Substitutions in a minibinder directed at the phosphohistidine phosphatase SixA

Target, SixA from Oleiharenicola lentus: MRRMTIYLIRHAHAVEGDDDARRPLSDKGRRQIRAMAKFLRRSGRLKTREFWHSPLERAKNTAALLAGDMELDAKLSEVAGVEPYANPATMAAKLKSIRRSVAVVGHEPHLSALATLLILGRAEHPVLVLKKGAVAALERKDGRWALRWQVSPKEIA

Starting binder, 64 residues: SSSPYDATGFRLVSAEPVEYDENGKPKIVSFVFENKDGLRIELPSNEPSEEAIRALLREHLRPQ

Predicted starting complex, target first:
């Protein structure tokens, strides 16, 4: 099996509000996504058009705006098990079972726990942290996972 | 740094420009780091100084 890459994406900056599930992206969040889309499009580093996102609006909107600004003909799917405090084992099992690259748009602390579980076999004591709007690429080769790169909006603005 | 590894357990092993500005000057440089276990990571950045990149590393990785 050739190398396969998955992408973990933390939703961009969102407006504060009482209804957490419906908090929209802020103007800052939209700028973050535009910067990331420009970098990822120019560099060719994001090599998938399939986006799985949490049911929270800020994650859905991050997926939609990122794919749109990258000019991808993308398939967006809402998935369970990627909310902020979801058990990382659920999504880890799903990612281990597929043979195609996908982008997962979600939240901390779940994303760092998920990445750590894939890479090290344990979810506690995270190996990496994703900033809002950041993308981390995890490569699977011969059943083993490794972090290949991470970029956040600040570093490419 | 006099140490081959900083507090995160990673050291810089390569740097390569990956995006250029309109004058042909490197705008974004990809830095590759490696830890004691041979884990390699790439951190693209618009601030190429080694000190800025060490701060970037600490912001994205947890101590081993």
């Amino acid at each position: 099996m050739r190398r396969m890459t998955i992408y973990l994406i933390r939703h961009a900056h969102a407006v504060e509000g009482d209804d957490d599930a419906r908090r929209p992206l802020s103007d800052k969040g939209r700028r973050q996504i535009r910067a990331m889309a420009k970098f990822l499009r120019r560099s060719g580093r994001l090599k998938t058009r399939e986006f799985w996102h949490s049911p929270l609006e800020r994650a859905k909107n991050t997926a939609a705006l990122l794919a749109g600004d990258m000019e991808l003909d993308a398939k967006l799917s809402e998935v369970a098990g990627v909310e902020p405090y979801a058990n990382p084992a659920t999504m880890a099992a799903k990612l281990k079972s597929i043979r195609r690259s996908v982008a997962v748009v979600g939240h901390e602390p779940h994303l760092s726990a998920l990445a750590t579980l894939l890479i090290l076999g344990r979810a506690e004591h995270p190996v990496l942290v994703l900033k809002k709007g950041a993308v981390a690429a995890l490569e699977r080769k011969d059943g083993r996972w490794a972090l290949r790169w991470q970029v956040s909006p600040k570093e490419i603005a | 740094s006099s140490s081959p590894y900083d507090a995160t357990g990673f050291r810089l092993v390569s740097a390569e420009p990956v995006e250029y500005d309109e004058n042909g000057k490197p705008k974004i440089v990809s830095f590759v780091f490696e830890n004691k276990d041979g884990l390699r990571i790439e951190l693209p950045s618009n601030e190429p100084s080694e000190e800025a990149i060490r701060a970037l590393l600490r912001e994205h990785l947890r101590p081993q």

The site comprised the target strand from Ala146 to Val151, the following residues through Ala157, the loop spanning Pro126 to Lys131, and Phe39, Arg42 and Arg45 in and just beyond a helix. All structures and outcomes were computed, with each effect judged at the predicted interface, and none was measured. The starting binder, which could not be placed reliably on the target, served as the first parent.

(1) Against the target, the variant with phenylalanine in place of Asn46 was predicted to perform worse than the parent. This exchanged a polar amide in a binder loop for an aromatic ring. Neither sequence had a dependable placement, so contacts could not explain the difference.

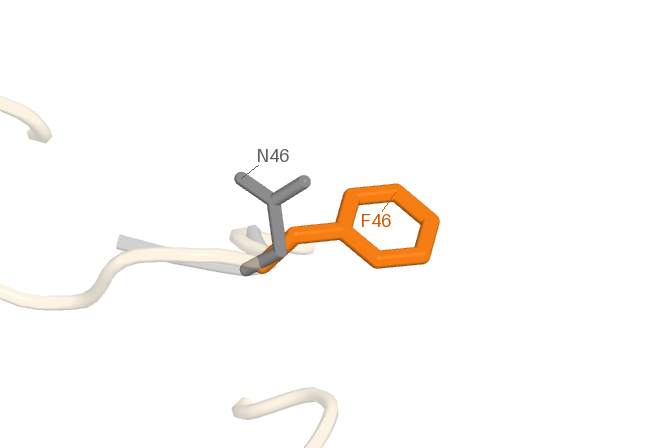
Phenylalanine in place of Asn46, with the old binder overlaid on the new pose and no target residue within drawing range; close-ups show old side chains gray, new ones orange and target residues blue. Only one of the repeated predictions is pictured each time, with dashes for its possible hydrogen bonds; the description keeps to bonds found in a majority of the models.

(2) Given asparagine in place of Pro44, the model expected diminished binding. The binder's third strand gained a backbone NH and a polar side chain, but its position on the target remained uncertain.

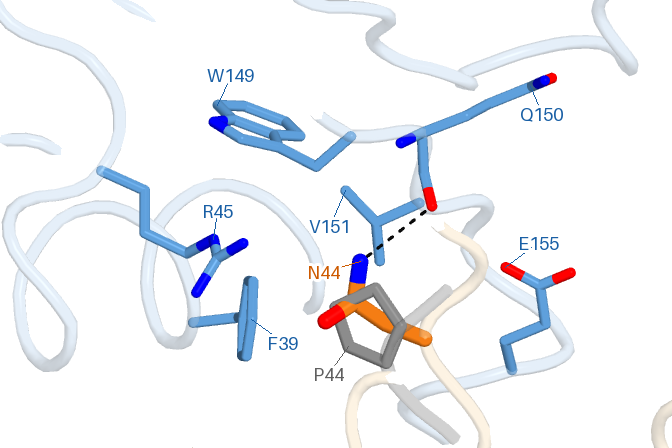
Asparagine in place of Pro44, with target Phe39, Trp149, Gln150 and Val151.

(3) For histidine in place of Ser45, the predicted result was a loss relative to the parent. An imidazole replaced a small hydroxyl group on the same strand, without yielding an interpretable interface.

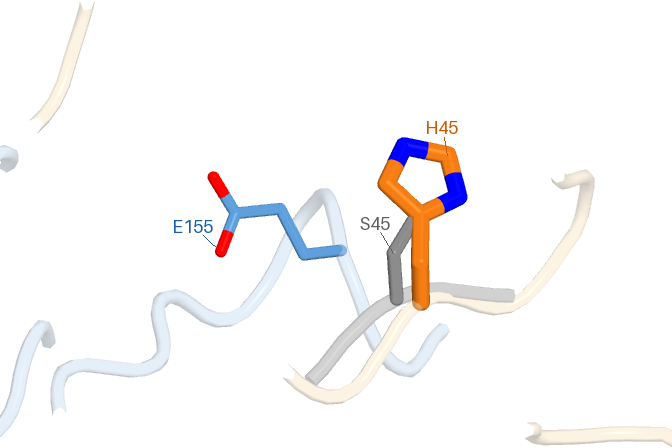
Histidine in place of Ser45, with target Glu155.

(4) Proline in place of Asn46 seemed to lower the predicted affinity. Proline restricts a loop and cannot donate a backbone hydrogen bond, although no trustworthy contacts were available to test either explanation.

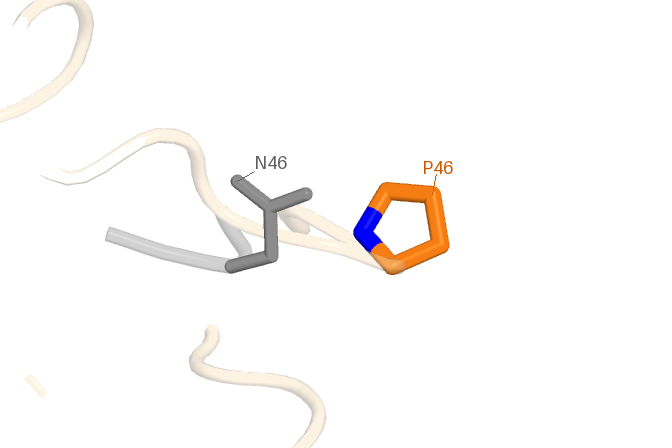
Proline in place of Asn46, with the old binder overlaid on the new pose and no target residue within drawing range.

(5) When the binder took on valine in place of Ile41 and glutamate in place of Arg62, the result was a computed loss of binding. One shortened a third-strand side chain and the other reversed a charge in the terminal loop. Their effects could not be separated, and docking stayed ambiguous.

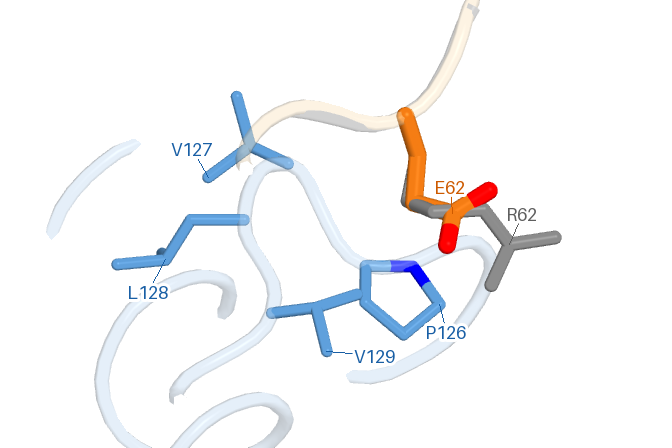
Glutamate in place of Arg62, with target Pro126 to Val129.

(6) Glutamate in place of Pro44 was predicted to be unfavorable. Like asparagine, it replaced a compact nonpolar ring with a polar group, suggesting a preference for proline that the unresolved interface could not confirm.

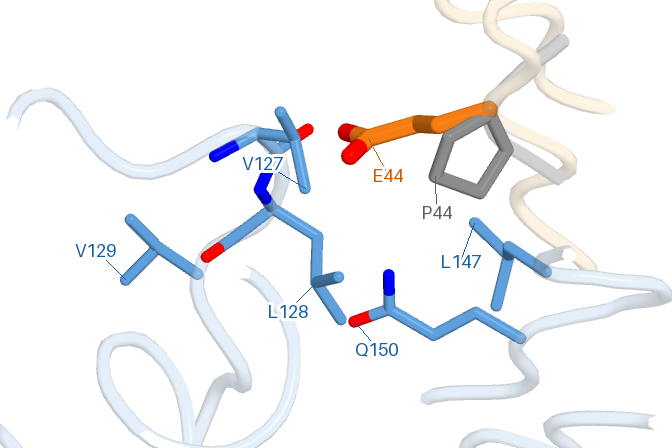
Glutamate in place of Pro44, with the old binder overlaid on the new pose and target Val127, Leu128, Val129, Leu147 and Gln150.

(7) The variant with isoleucine in place of Leu39 and proline in place of Asn46 performed worse than the parent in the prediction. Its placement was again unreliable. Pro46 had already been unfavorable alone, so little could be inferred about the altered branching at third-strand position 39.

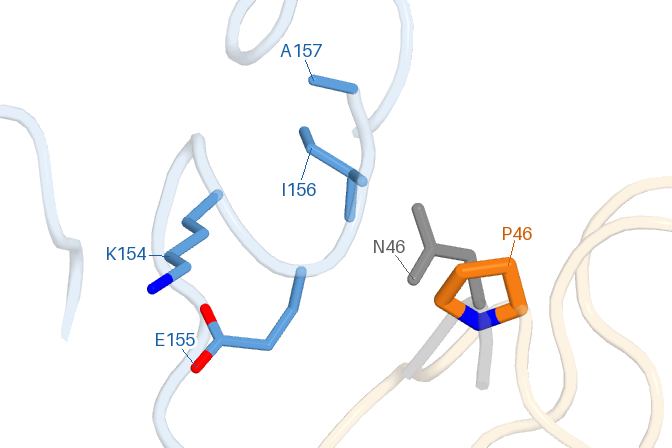
Proline in place of Asn46, with target Lys154 to Ala157.

(8) With alanine in place of Glu19, binding was expected to diminish. The first strand lost a carboxylate, but no credible complex was available to show its role.

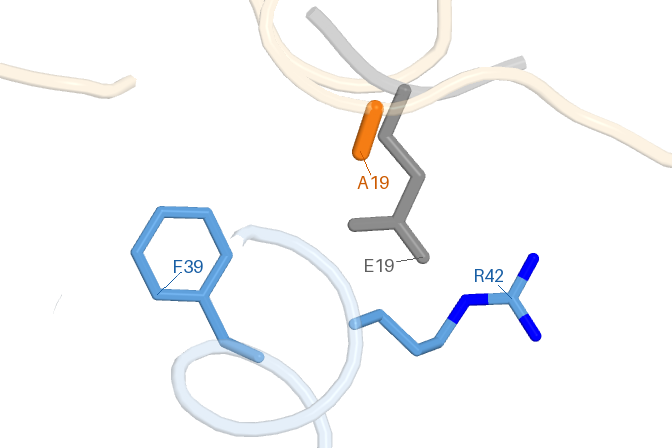
Alanine in place of Glu19, with target Phe39 and Arg42.

(9) For glutamate in place of Leu61, modelled binding fell below that of the parent. A charge replaced a hydrophobic group just beyond the binder's helix, and contacts again offered no explanation. The starting sequence remained the parent.

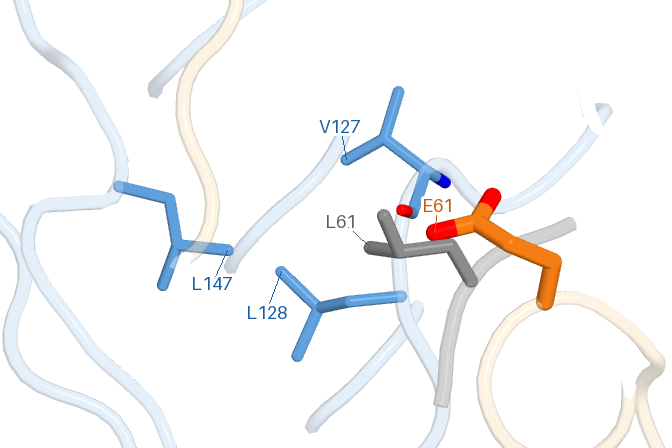
Glutamate in place of Leu61, with target Val127, Leu128 and Leu147.

(10) Arginine in place of His60 seemed to enhance predicted affinity greatly. The binder now adopted a well-defined position, in which this helix residue formed a salt bridge with target Glu155, a hydrogen bond to Ser152 and a main-chain hydrogen bond with Val129. Arginine is longer than histidine and dependably positive, which probably let it reach the acidic group and anchor the complex. This variant became the parent.

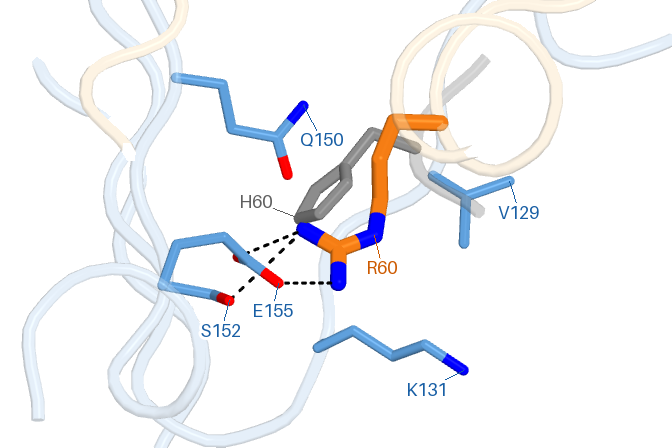
Arginine in place of His60, with target Val129, Lys131, Gln150, Ser152 and Glu155.

(11) With isoleucine in place of Val18 and tyrosine in place of Arg62, the result was a predicted improvement in binding. On the first strand, Val18 had only grazed target Arg45, whereas the larger Ile18 rested against Phe39. Arg62 had lain against target Pro126 and Val127, with a main-chain hydrogen bond to the latter, while Tyr62 lay against Pro126 and Val129. Binder Gln64 lost contact with target Leu120. Both new side chains plausibly suited their nonpolar surroundings, but neither could be credited alone. Both were carried forward.

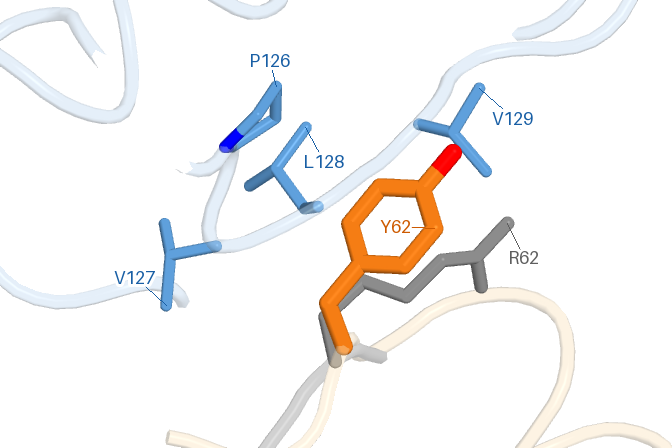
Tyrosine in place of Arg62, with target Pro126 to Val129.

(12) Isoleucine in place of Asn46, together with asparagine in place of Glu59, was predicted to be strongly unfavorable. Asn46 had hydrogen-bonded to the backbone of target Lys154 and Ala157 and had met Glu155 through both packing and a main-chain hydrogen bond. Glu59, on the helix, had formed a salt bridge with target Lys131. Neither replacement held a persistent contact, and the binder sat differently. Loss of the amide, the charge or both may have been responsible, and the parent was retained.

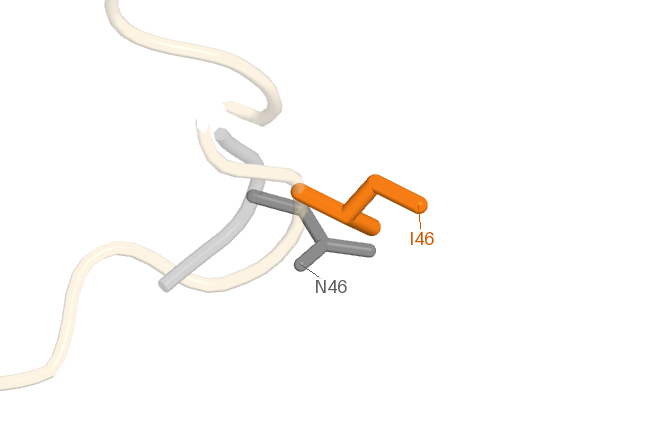
Isoleucine in place of Asn46, with the old binder overlaid on the new pose and no target residue within drawing range.

(13) Against the target, the variant with lysine in place of Glu42 was computed to perform far worse than the parent. On the third strand, Glu42 had formed a salt bridge with target Arg45, lain against Trp149 and paired its backbone with Arg148 and Gln150. Lys42 made no lasting contact, and the binding arrangement changed. A positive charge facing Arg45 probably destabilized the strand pairing as well.

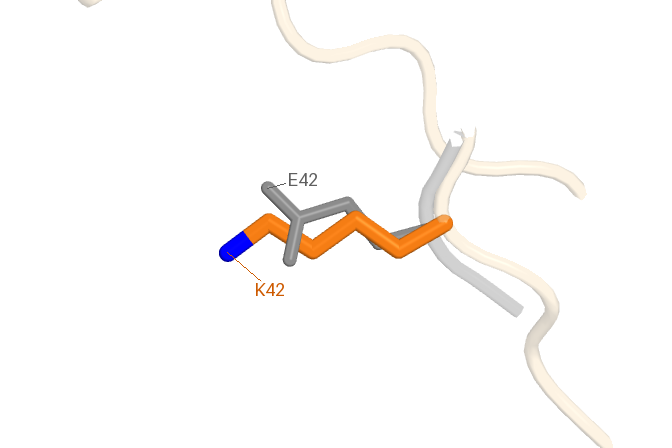
Lysine in place of Glu42, with the old binder overlaid on the new pose and no target residue within drawing range.

(14) Given arginine in place of Glu19, the model expected greatly diminished binding. Glu19 had formed a salt bridge with target Arg42, and after the charge reversal the binder could no longer be placed with confidence. Repulsion may have contributed, although the earlier decline with alanine suggested that the carboxylate itself was useful.

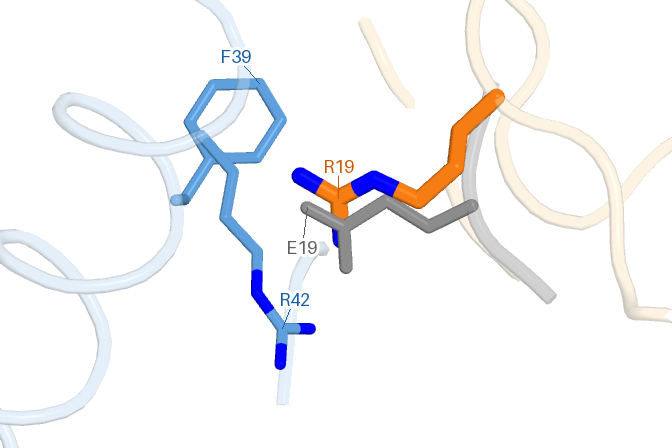
Arginine in place of Glu19, with target Phe39 and Arg42.

(15) For alanine in place of Ile53, the predicted result was a gain over the parent. Neither side chain at this helix position consistently touched the target. Elsewhere, the backbone of binder Arg40 gained a hydrogen bond to target Arg148, binder Arg60 settled against Lys131, and binder Ser45 lost contact with Glu155. The benefit appeared indirect, perhaps through altered seating of the helix on the binder's sheet. This variant became the parent.

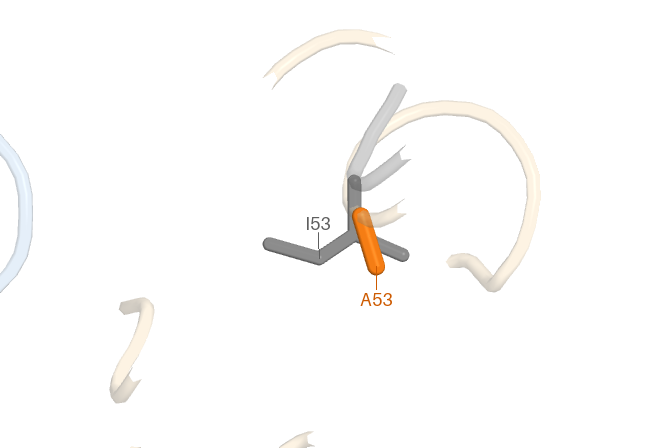
Alanine in place of Ile53, with no target residue within drawing range.

(16) Phenylalanine in place of Gln64 seemed to leave predicted affinity about the same. The terminal glutamine had no stable partner, whereas the ring lay against target Leu120 and Val127. Added contact at a presumably mobile chain end brought no clear benefit, and it was not carried forward.

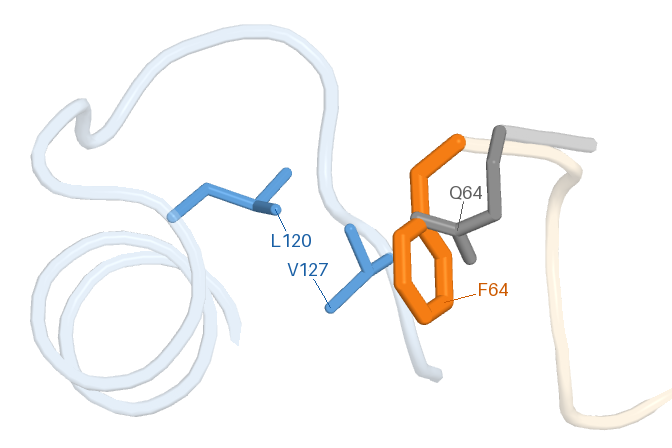
Phenylalanine in place of Gln64, with target Leu120 and Val127.

(17) When the binder took on phenylalanine in place of Ile41 and tyrosine in place of Glu59, the result was a large computed loss of binding. Ile41 had rested on target Leu147, and Phe41 extended that contact to Arg148, Trp149 and Gln150. Tyr59 touched and hydrogen-bonded to target Lys131 but could not keep the salt bridge. Binder Arg60 shifted from Lys131 toward Gln150 and Ser152. Crowding at the paired strands or loss of the charge could have explained the decline, and the parent was kept.

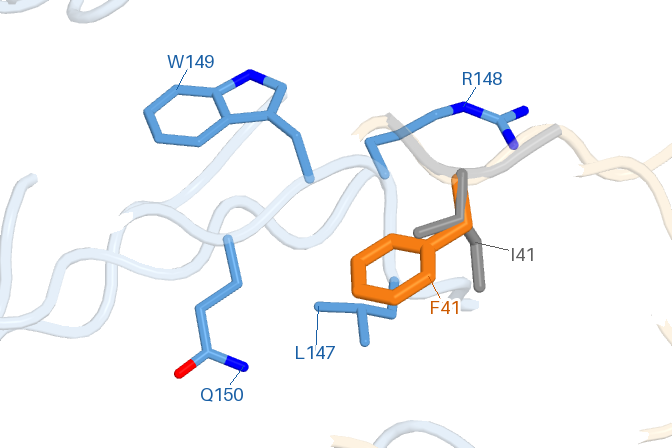
Phenylalanine in place of Ile41, with target Leu147 to Gln150.

The best design was variant 15, carrying Ile18, Ala53, Arg60 and Tyr62. It had a confidently modelled interface and was predicted to bind far better than the starting sequence.

Final binder: SSSPYDATGFRLVSAEPIEYDENGKPKIVSFVFENKDGLRIELPSNEPSEEAARALLRERLYPQ

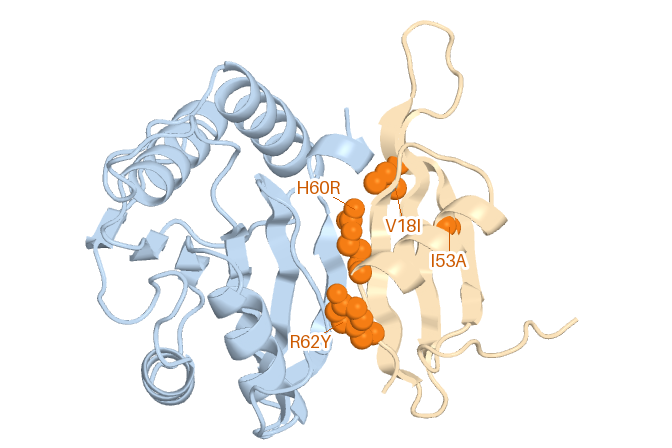
The final complex, with the target pale blue, the binder pale orange and side chains differing from the start as orange spheres.

The predictions favored a binder strand paired with target Arg148 and Gln150, supported by complementary charges. Binder Arg60, the decisive substitution, met target Glu155, while binder Glu19, Glu42 and Glu59 met target Arg42, Arg45 and Lys131, respectively. Binder Asn46 supplied an amide suited to the backbone at the target's C terminus.

Nonpolar contacts completed the modelled interface. Binder Ile18, Ile28 and Pro44 covered target Phe39, and binder Leu39 and Ile41 met Ala146 and Leu147. Binder Tyr62 lay along target Pro126 to Leu128, with a main-chain hydrogen bond to Val127. Away from the target, alanine was preferred to isoleucine at binder position 53.

The predictions argued against positive charges at binder positions 19 and 42, polar replacements for Pro44 and nonpolar replacements for Asn46. Removing the charge at position 59 was also disfavored, though only tested alongside other substitutions. Additional aromatic contact was not in itself enough to improve predicted binding.